Mutating a nanobody against a bacterial RelE/StbE toxin

The target was a bacterial mRNA interferase toxin of the RelE/StbE family, from a type II toxin-antitoxin system.

Target sequence: MVLYKTPSFIRAAKQLIKKNPYISNDFKNTLEKLAEDPFDAQLKTHKLKGRLFGSYACSVNYEIRIIFQLIKDDDKREKIILFEGIGTHDNVY

Starting nanobody, numbered sequentially along the chain: QVQLQESGGGLVQAGGSLRLSCAASGTTFSDYDVGWYRQAPGKEREFVATISTDGRTLYADSVKGRFTISRDNAKNTVYLQMNSLKPEDTAVYYCAVFPGTPGGPPYWGQGTQVTVSS

This is the structural model for those sequences.
Amino acid sequence: MVLYKTPSFIRAAKQLIKKNPYISNDFKNTLEKLAEDPFDAQLKTHKLKGRLFGSYACSVNYEIRIIFQLIKDDDKREKIILFEGIGTHDNVY
Amino acid sequence: QVQLQESGGGLVQAGGSLRLSCAASGTTFSDYDVGWYRQAPGKEREFVATISTDGRTLYADSVKGRFTISRDNAKNTVYLQMNSLKPEDTAVYYCAVFPGTPGGPPYWGQGTQVTVSS
Repeated sequence: MVLYKTPSFIRAAKQLIKKNPYISNDFKNTLEKLAEDPFDAQLKTHKLKGRLFGSYACSVNYEIRIIFQLIKDDDKREKIILFEGIGTHDNVY
Repeated sequence: QVQLQESGGGLVQAGGSLRLSCAASGTTFSDYDVGWYRQAPGKEREFVATISTDGRTLYADSVKGRFTISRDNAKNTVYLQMNSLKPEDTAVYYCAVFPGTPGGPPYWGQGTQVTVSS
């Protein structure tokens, strides 16, 4: 998987880690798992409903979620993770 | 507060073209990654294209080579040029701004209807 890290996602993640430094390792591990297999059981990836229908969420820890879409790039024979947001469960849904 | 207004939708015959516009108020678009999404009745919201502040673009395979996303920072506007339209492209098209802060999903506009007749 290719991680498509937009500047907006990077800024949001940096701001969250600045306020919550203890999640830094969990965040790094989550990105590594996403790159290998976004459906790894430890990620608890699930498809969203409602206004986010078509997107997925995974867990950084019990509280923090990453929202993303899966995009195929048939020309490069790659699958891409497009990050849409990061935050607490209550703040991203 | 960011507010988004899509325009340029309408009825077009297959093979035709449309240009969608997304204008922002309450902020400067050059500070944000912007995307286009679409949703047909009863279907999932589908990613169409994104343009990042660093100039990178990404397209869904279903629209590659037919659609072009672009940004005009002087006009504070993002465009989606849609060529070689197909009936499958019929949907409401939404402009989306990706927040640079935690906790927010993309900000969405109200959408503009595109209808492609065969």

Every structure and every effect on binding described here was predicted by computer rather than measured.

The first mutant, G103→S in CDR3, left predicted binding essentially unchanged. Like the glycine, the serine hydrogen-bonded to the backbone of target I86. Nanobody Y37 and P105 gained packing while P102 lost it, perhaps an even trade, and the mutation was not kept.

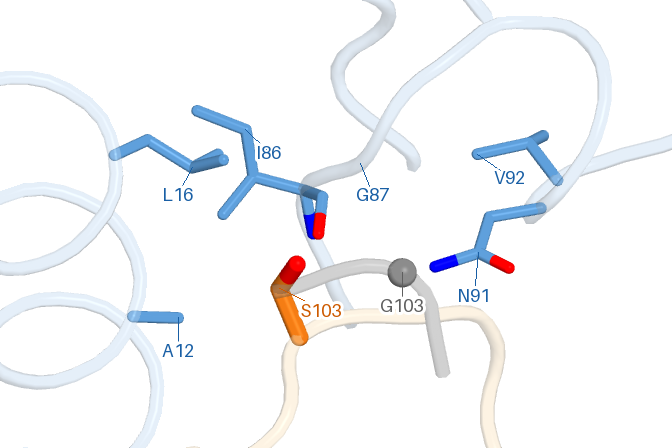
G103→S near target A12, L16 and I86, with the old residue in gray, the new one in orange and target residues in blue. These views use one predicted model apiece and draw its polar contacts as dashes; a bond that most other predictions lack is treated as absent in the text.

With G100→Q, also in CDR3, predicted binding improved. The glycine had offered only a backbone hydrogen bond to target A12. Glutamine kept it, lay against target S8 and R11, and hydrogen-bonded to R11. Having a side chain on this helix probably outweighed the loss of backbone hydrogen bonds from nanobody D31 and F98. This became the best design so far.

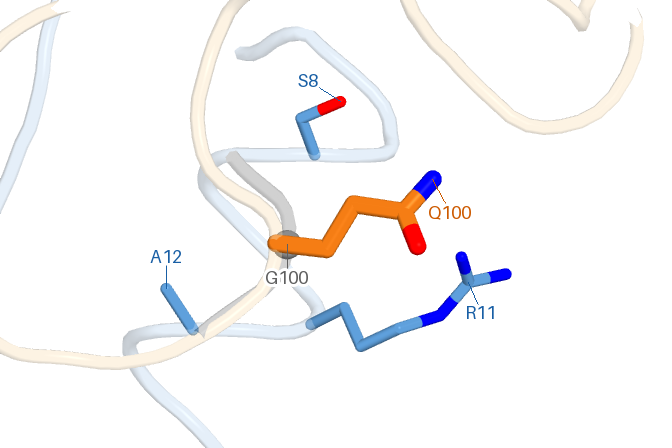
G100→Q beside target S8, R11 and A12.

G103→S was then tried on that new background, and it scored below the best design so far. The serine still bonded to target I86, now joined by nanobody G104, but Q100 lost its backbone bond to target A12, and P102 its packing there. The loop seemed to gain at one end at the expense of the other.

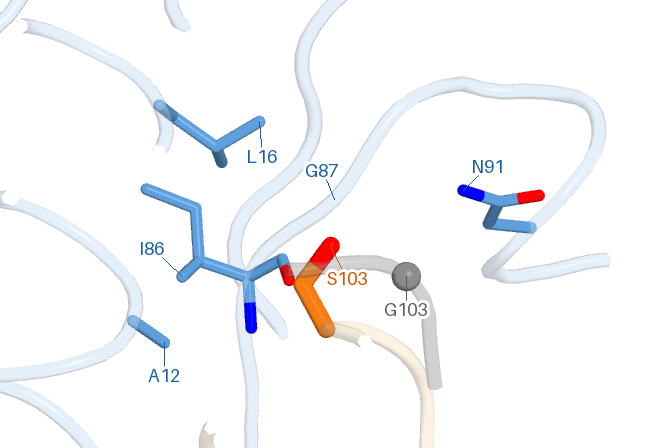
G103→S with target A12, L16, I86 and G87.

Combining L58→F in CDR2 with Q100→D and P106→G in CDR3 made the modelled interface deteriorate sharply. The phenylalanine added a contact with target I71, and the aspartate formed a salt bridge with target R11. However, the glycine gave up the proline's packing against target E84, and nanobody D54 and R56 lost their hold on target Y4, K5 and P7. With three mutations at once, no single one could be blamed.

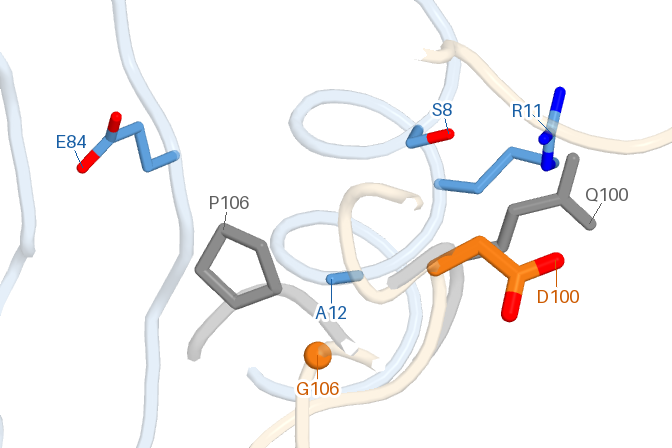
Q100→D and P106→G with target S8, R11, A12 and E84.

R56→Y, in CDR2, was predicted to impair binding. Tyrosine rested against target Y4 as arginine had, but the hydrogen bond to the backbone of target K5 disappeared, along with nanobody D54's contact with target P7. Packing alone apparently could not replace the arginine's long, polar reach.

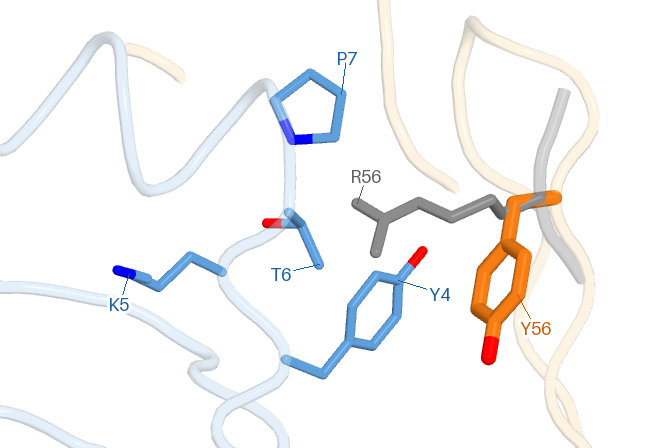
R56→Y beside target Y4, K5, T6 and P7.

The CDR3 mutation F98→Y came out about level in the prediction and was not carried forward. Phenylalanine had leaned on target E84, whereas tyrosine only grazed target S8, L82 and F83. The added hydroxyl found no steady hydrogen-bond partner.

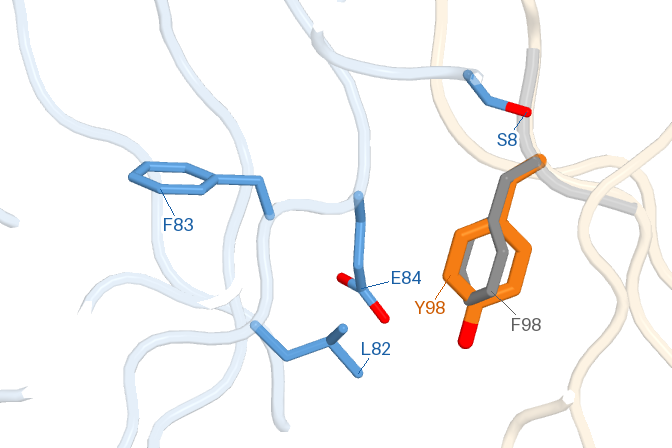
F98→Y among target S8, L82, F83 and E84.

Back in CDR2, L58→V reduced predicted binding. Leucine had spanned target Y4 and I80, and the shorter valine reached only Y4. Nanobody R45, D54 and R56 also lost contacts, which new hydrogen bonds from S52 and F98 seemingly did not offset.

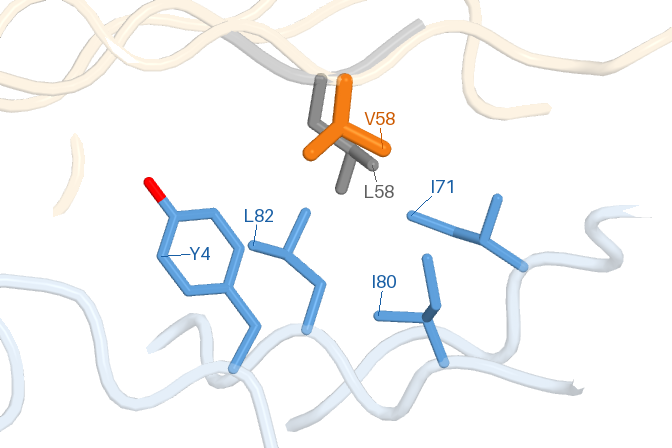
L58→V with target Y4, I71, I80 and L82.

A mutant carrying D33→R in CDR1, with D54→K and T57→D in CDR2, scored far below the best design so far. It could not be placed reliably on the target, so only the old contacts offered clues. Nanobody D33 had hydrogen-bonded to target T6 and S8, D54 had rested on target P7, and T57 had hardly met the target. Two long, positive side chains may have been a poor fit for that patch.

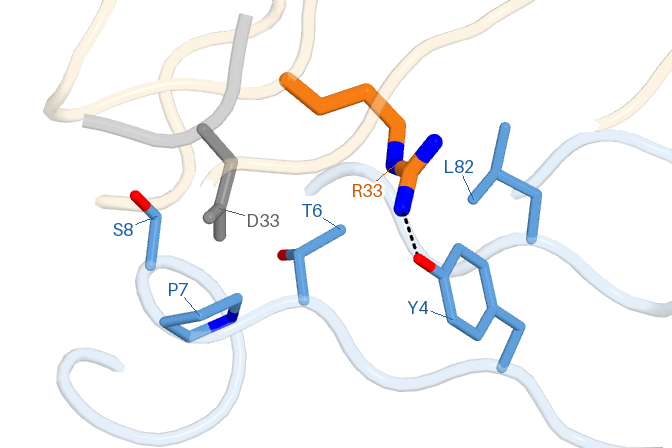
D33→R near target T6, P7 and S8.

D33→K on its own greatly reduced predicted binding. Again no dependable pose emerged, and this time one mutation was enough. A short carboxylate is well suited to accept hydrogen bonds from hydroxyls and backbone at the start of a helix, as around target T6 and S8. Lysine, longer and a donor, presumably could not fill that role.

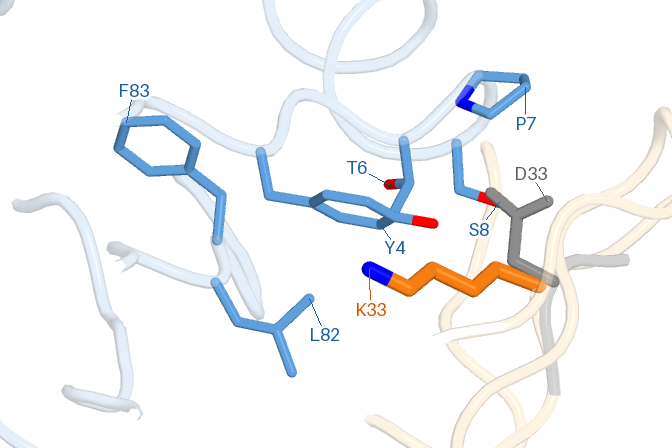
D33→K laid onto the earlier design's pose, near target T6, P7 and S8.

P106→I, in CDR3, came out far behind in the prediction. Isoleucine still touched target E84, and the only contact lost was between nanobody P105 and target L52. That hardly explained so large a drop, though proline's rigid ring may have been holding the loop in shape.

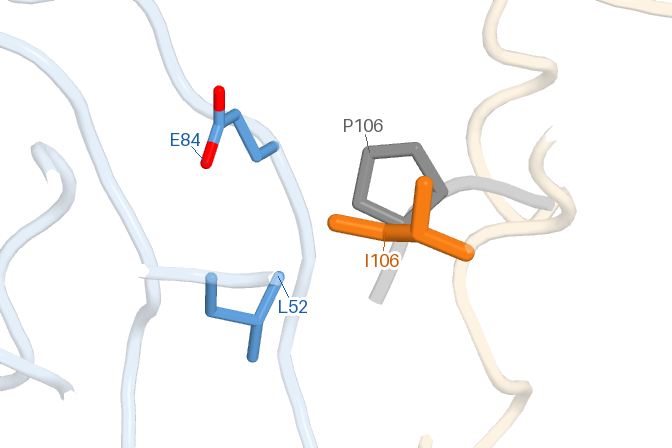
P106→I with target L52 and E84.

Next, F98→Y, Q100→D and G103→S were made together in CDR3, and the modelled interface improved. The aspartate kept the glutamine's packing and backbone bond but met target R11 with a salt bridge, a natural pairing of opposite charges. The tyrosine lay against target E84, nanobody S103 and G104 both bonded backbone to backbone with target I86, and nanobody D31 regained its bond to target R11.

Each of these mutations had appeared before in a mutant that brought no gain, so their effects evidently depended on their company. All three were carried forward in the new best design so far.

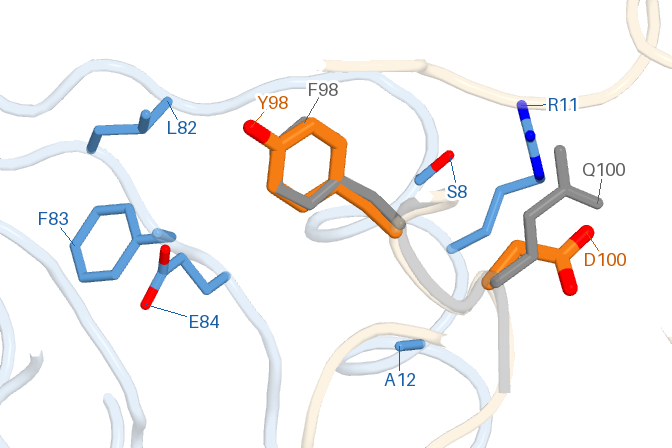
Q100→D and F98→Y with target S8, R11, A12 and E84.

R56→W was predicted to impair binding severely. The bulky tryptophan only brushed target Y4 and made no bond to the backbone of target K5, while nanobody D54 again slipped off target P7. As with tyrosine, an aromatic ring appeared to be a poor substitute for this CDR2 arginine.

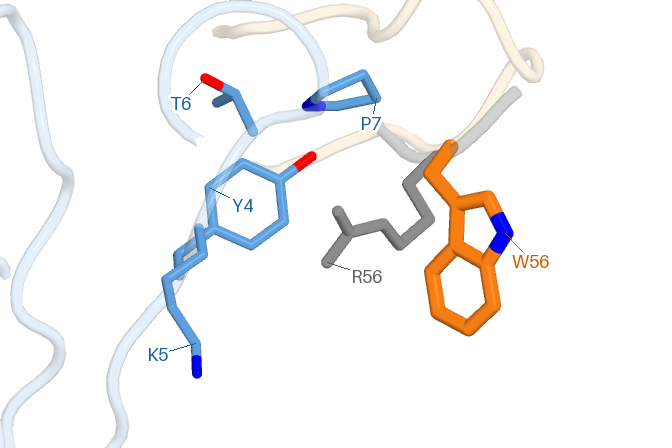
R56→W beside target Y4, K5, T6 and P7.

With D33→S in CDR1, plus P99→L and D100→A in CDR3, predicted binding fell steeply. There was no trustworthy pose to inspect. The mutations removed the carboxylate facing target T6 and S8, the one paired with target R11, and a proline that made only glancing contact. Losing the two acids was a plausible cause, but their shares could not be separated from the proline's.

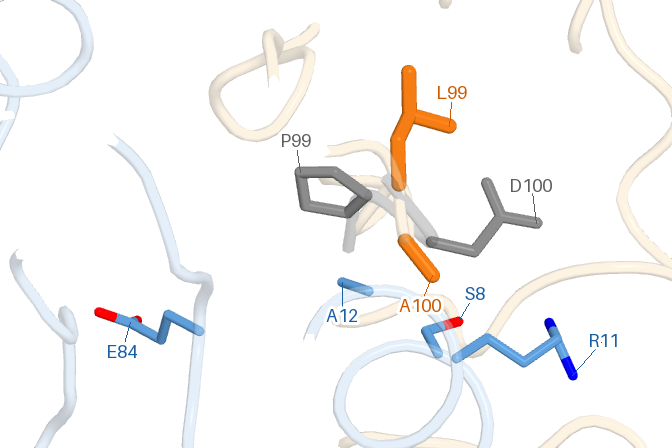
D100→A and P99→L laid onto the earlier design's pose, with target S8, R11, A12 and E84.

F29→L and Y32→K in CDR1, together with T57→F in CDR2, came out ahead in the prediction. Their own contacts did not say why. Before and after, position 29 had no stable contact, 32 only skimmed target S8, and 57 only skimmed target Y4. Elsewhere, nanobody T50 settled against target L82 and nanobody W108 against target L52, so the benefit may have been indirect. This mutant became the best design so far.

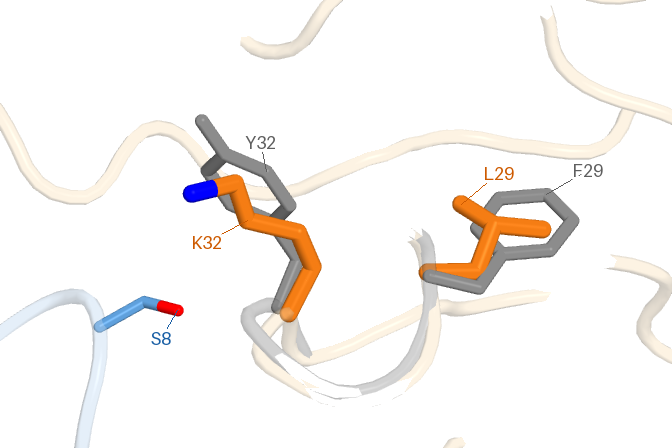
Y32→K and F29→L shown with target S8.

The modelled interface deteriorated with L58→I in CDR2 and P105→L and P106→A in CDR3. Isoleucine added target I71 to its contact with Y4, and leucine kept target L52 while trading I67 for V92. Alanine lost the packing against target E84, and nanobody R45 and F47 lost backbone hydrogen bonds to target Q69. This fitted a role for nanobody P106, without isolating it.

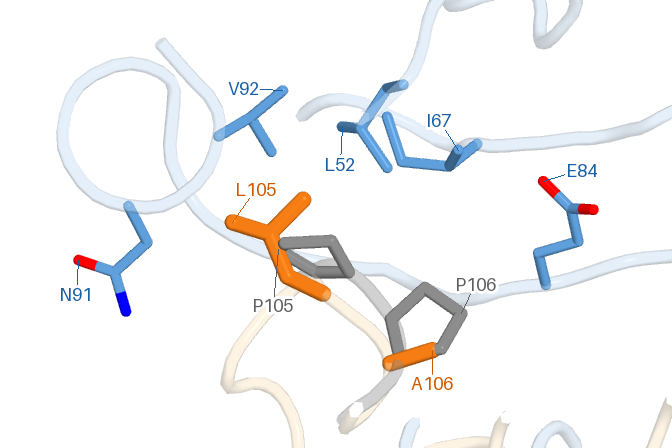
P105→L and P106→A with target L52, I67, E84 and V92.

R56→I in CDR2, joined by T101→Y and P102→V in CDR3, scored far below the best design so far. Isoleucine stayed against target Y4, but its side chain could not hydrogen-bond to target K5. Tyrosine lost the threonine's snug contact with target Q15. Valine kept target L16, reached I86 and G87, and made a backbone bond to Q15, but left A12. Nanobody D31 and D33 also lost backbone bonds to that helix, so the cost may have been spread over several sites.

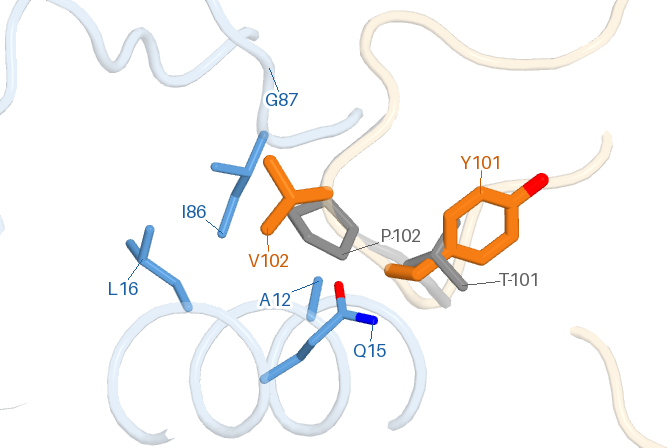
P102→V and T101→Y with target A12, Q15, L16, I86 and G87.

The best design overall therefore carried F29→L, Y32→K, T57→F, F98→Y, G100→D and G103→S. Its predicted binding was far better than the starting nanobody's, and its interface was modelled with confidence.

Final sequence: QVQLQESGGGLVQAGGSLRLSCAASGTTLSDKDVGWYRQAPGKEREFVATISTDGRFLYADSVKGRFTISRDNAKNTVYLQMNSLKPEDTAVYYCAVYPDTPSGPPYWGQGTQVTVSS

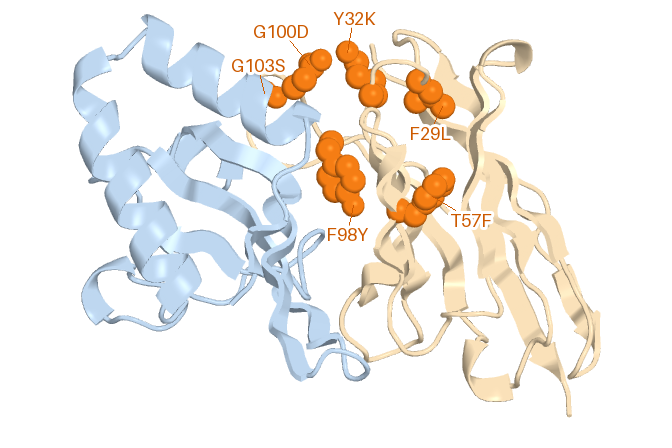
The whole final complex, with the target in pale blue, the nanobody in pale orange and the side chains that differ from the start as orange spheres.

So what did this target want from a binder? Along its first helix, the predictions favored aspartate at nanobody position 33, bonding to target T6 and S8, and a polar partner for target R11 at position 100, either glutamine or, alongside Y98 and S103, aspartate. In CDR2 they favored arginine at 56, reaching the backbone of target K5, and leucine over the shorter valine at 58. In CDR3 they favored backbone bonds from 103 and 104 to target I86, with prolines retained at 102, 105 and, most clearly, 106.

The framework contributed too, though it was never mutated: nanobody E44 and K64 formed salt bridges with target K47 and D73, nanobody Y37 bonded to target E84, and nanobody F47 covered target I71 and L82. Nanobody L29, K32 and F57 were favored as a set, despite making little contact. The things to avoid, according to the predictions, were a long positive side chain at 33, an aromatic or hydrophobic replacement at 56, and the loss of proline at 106.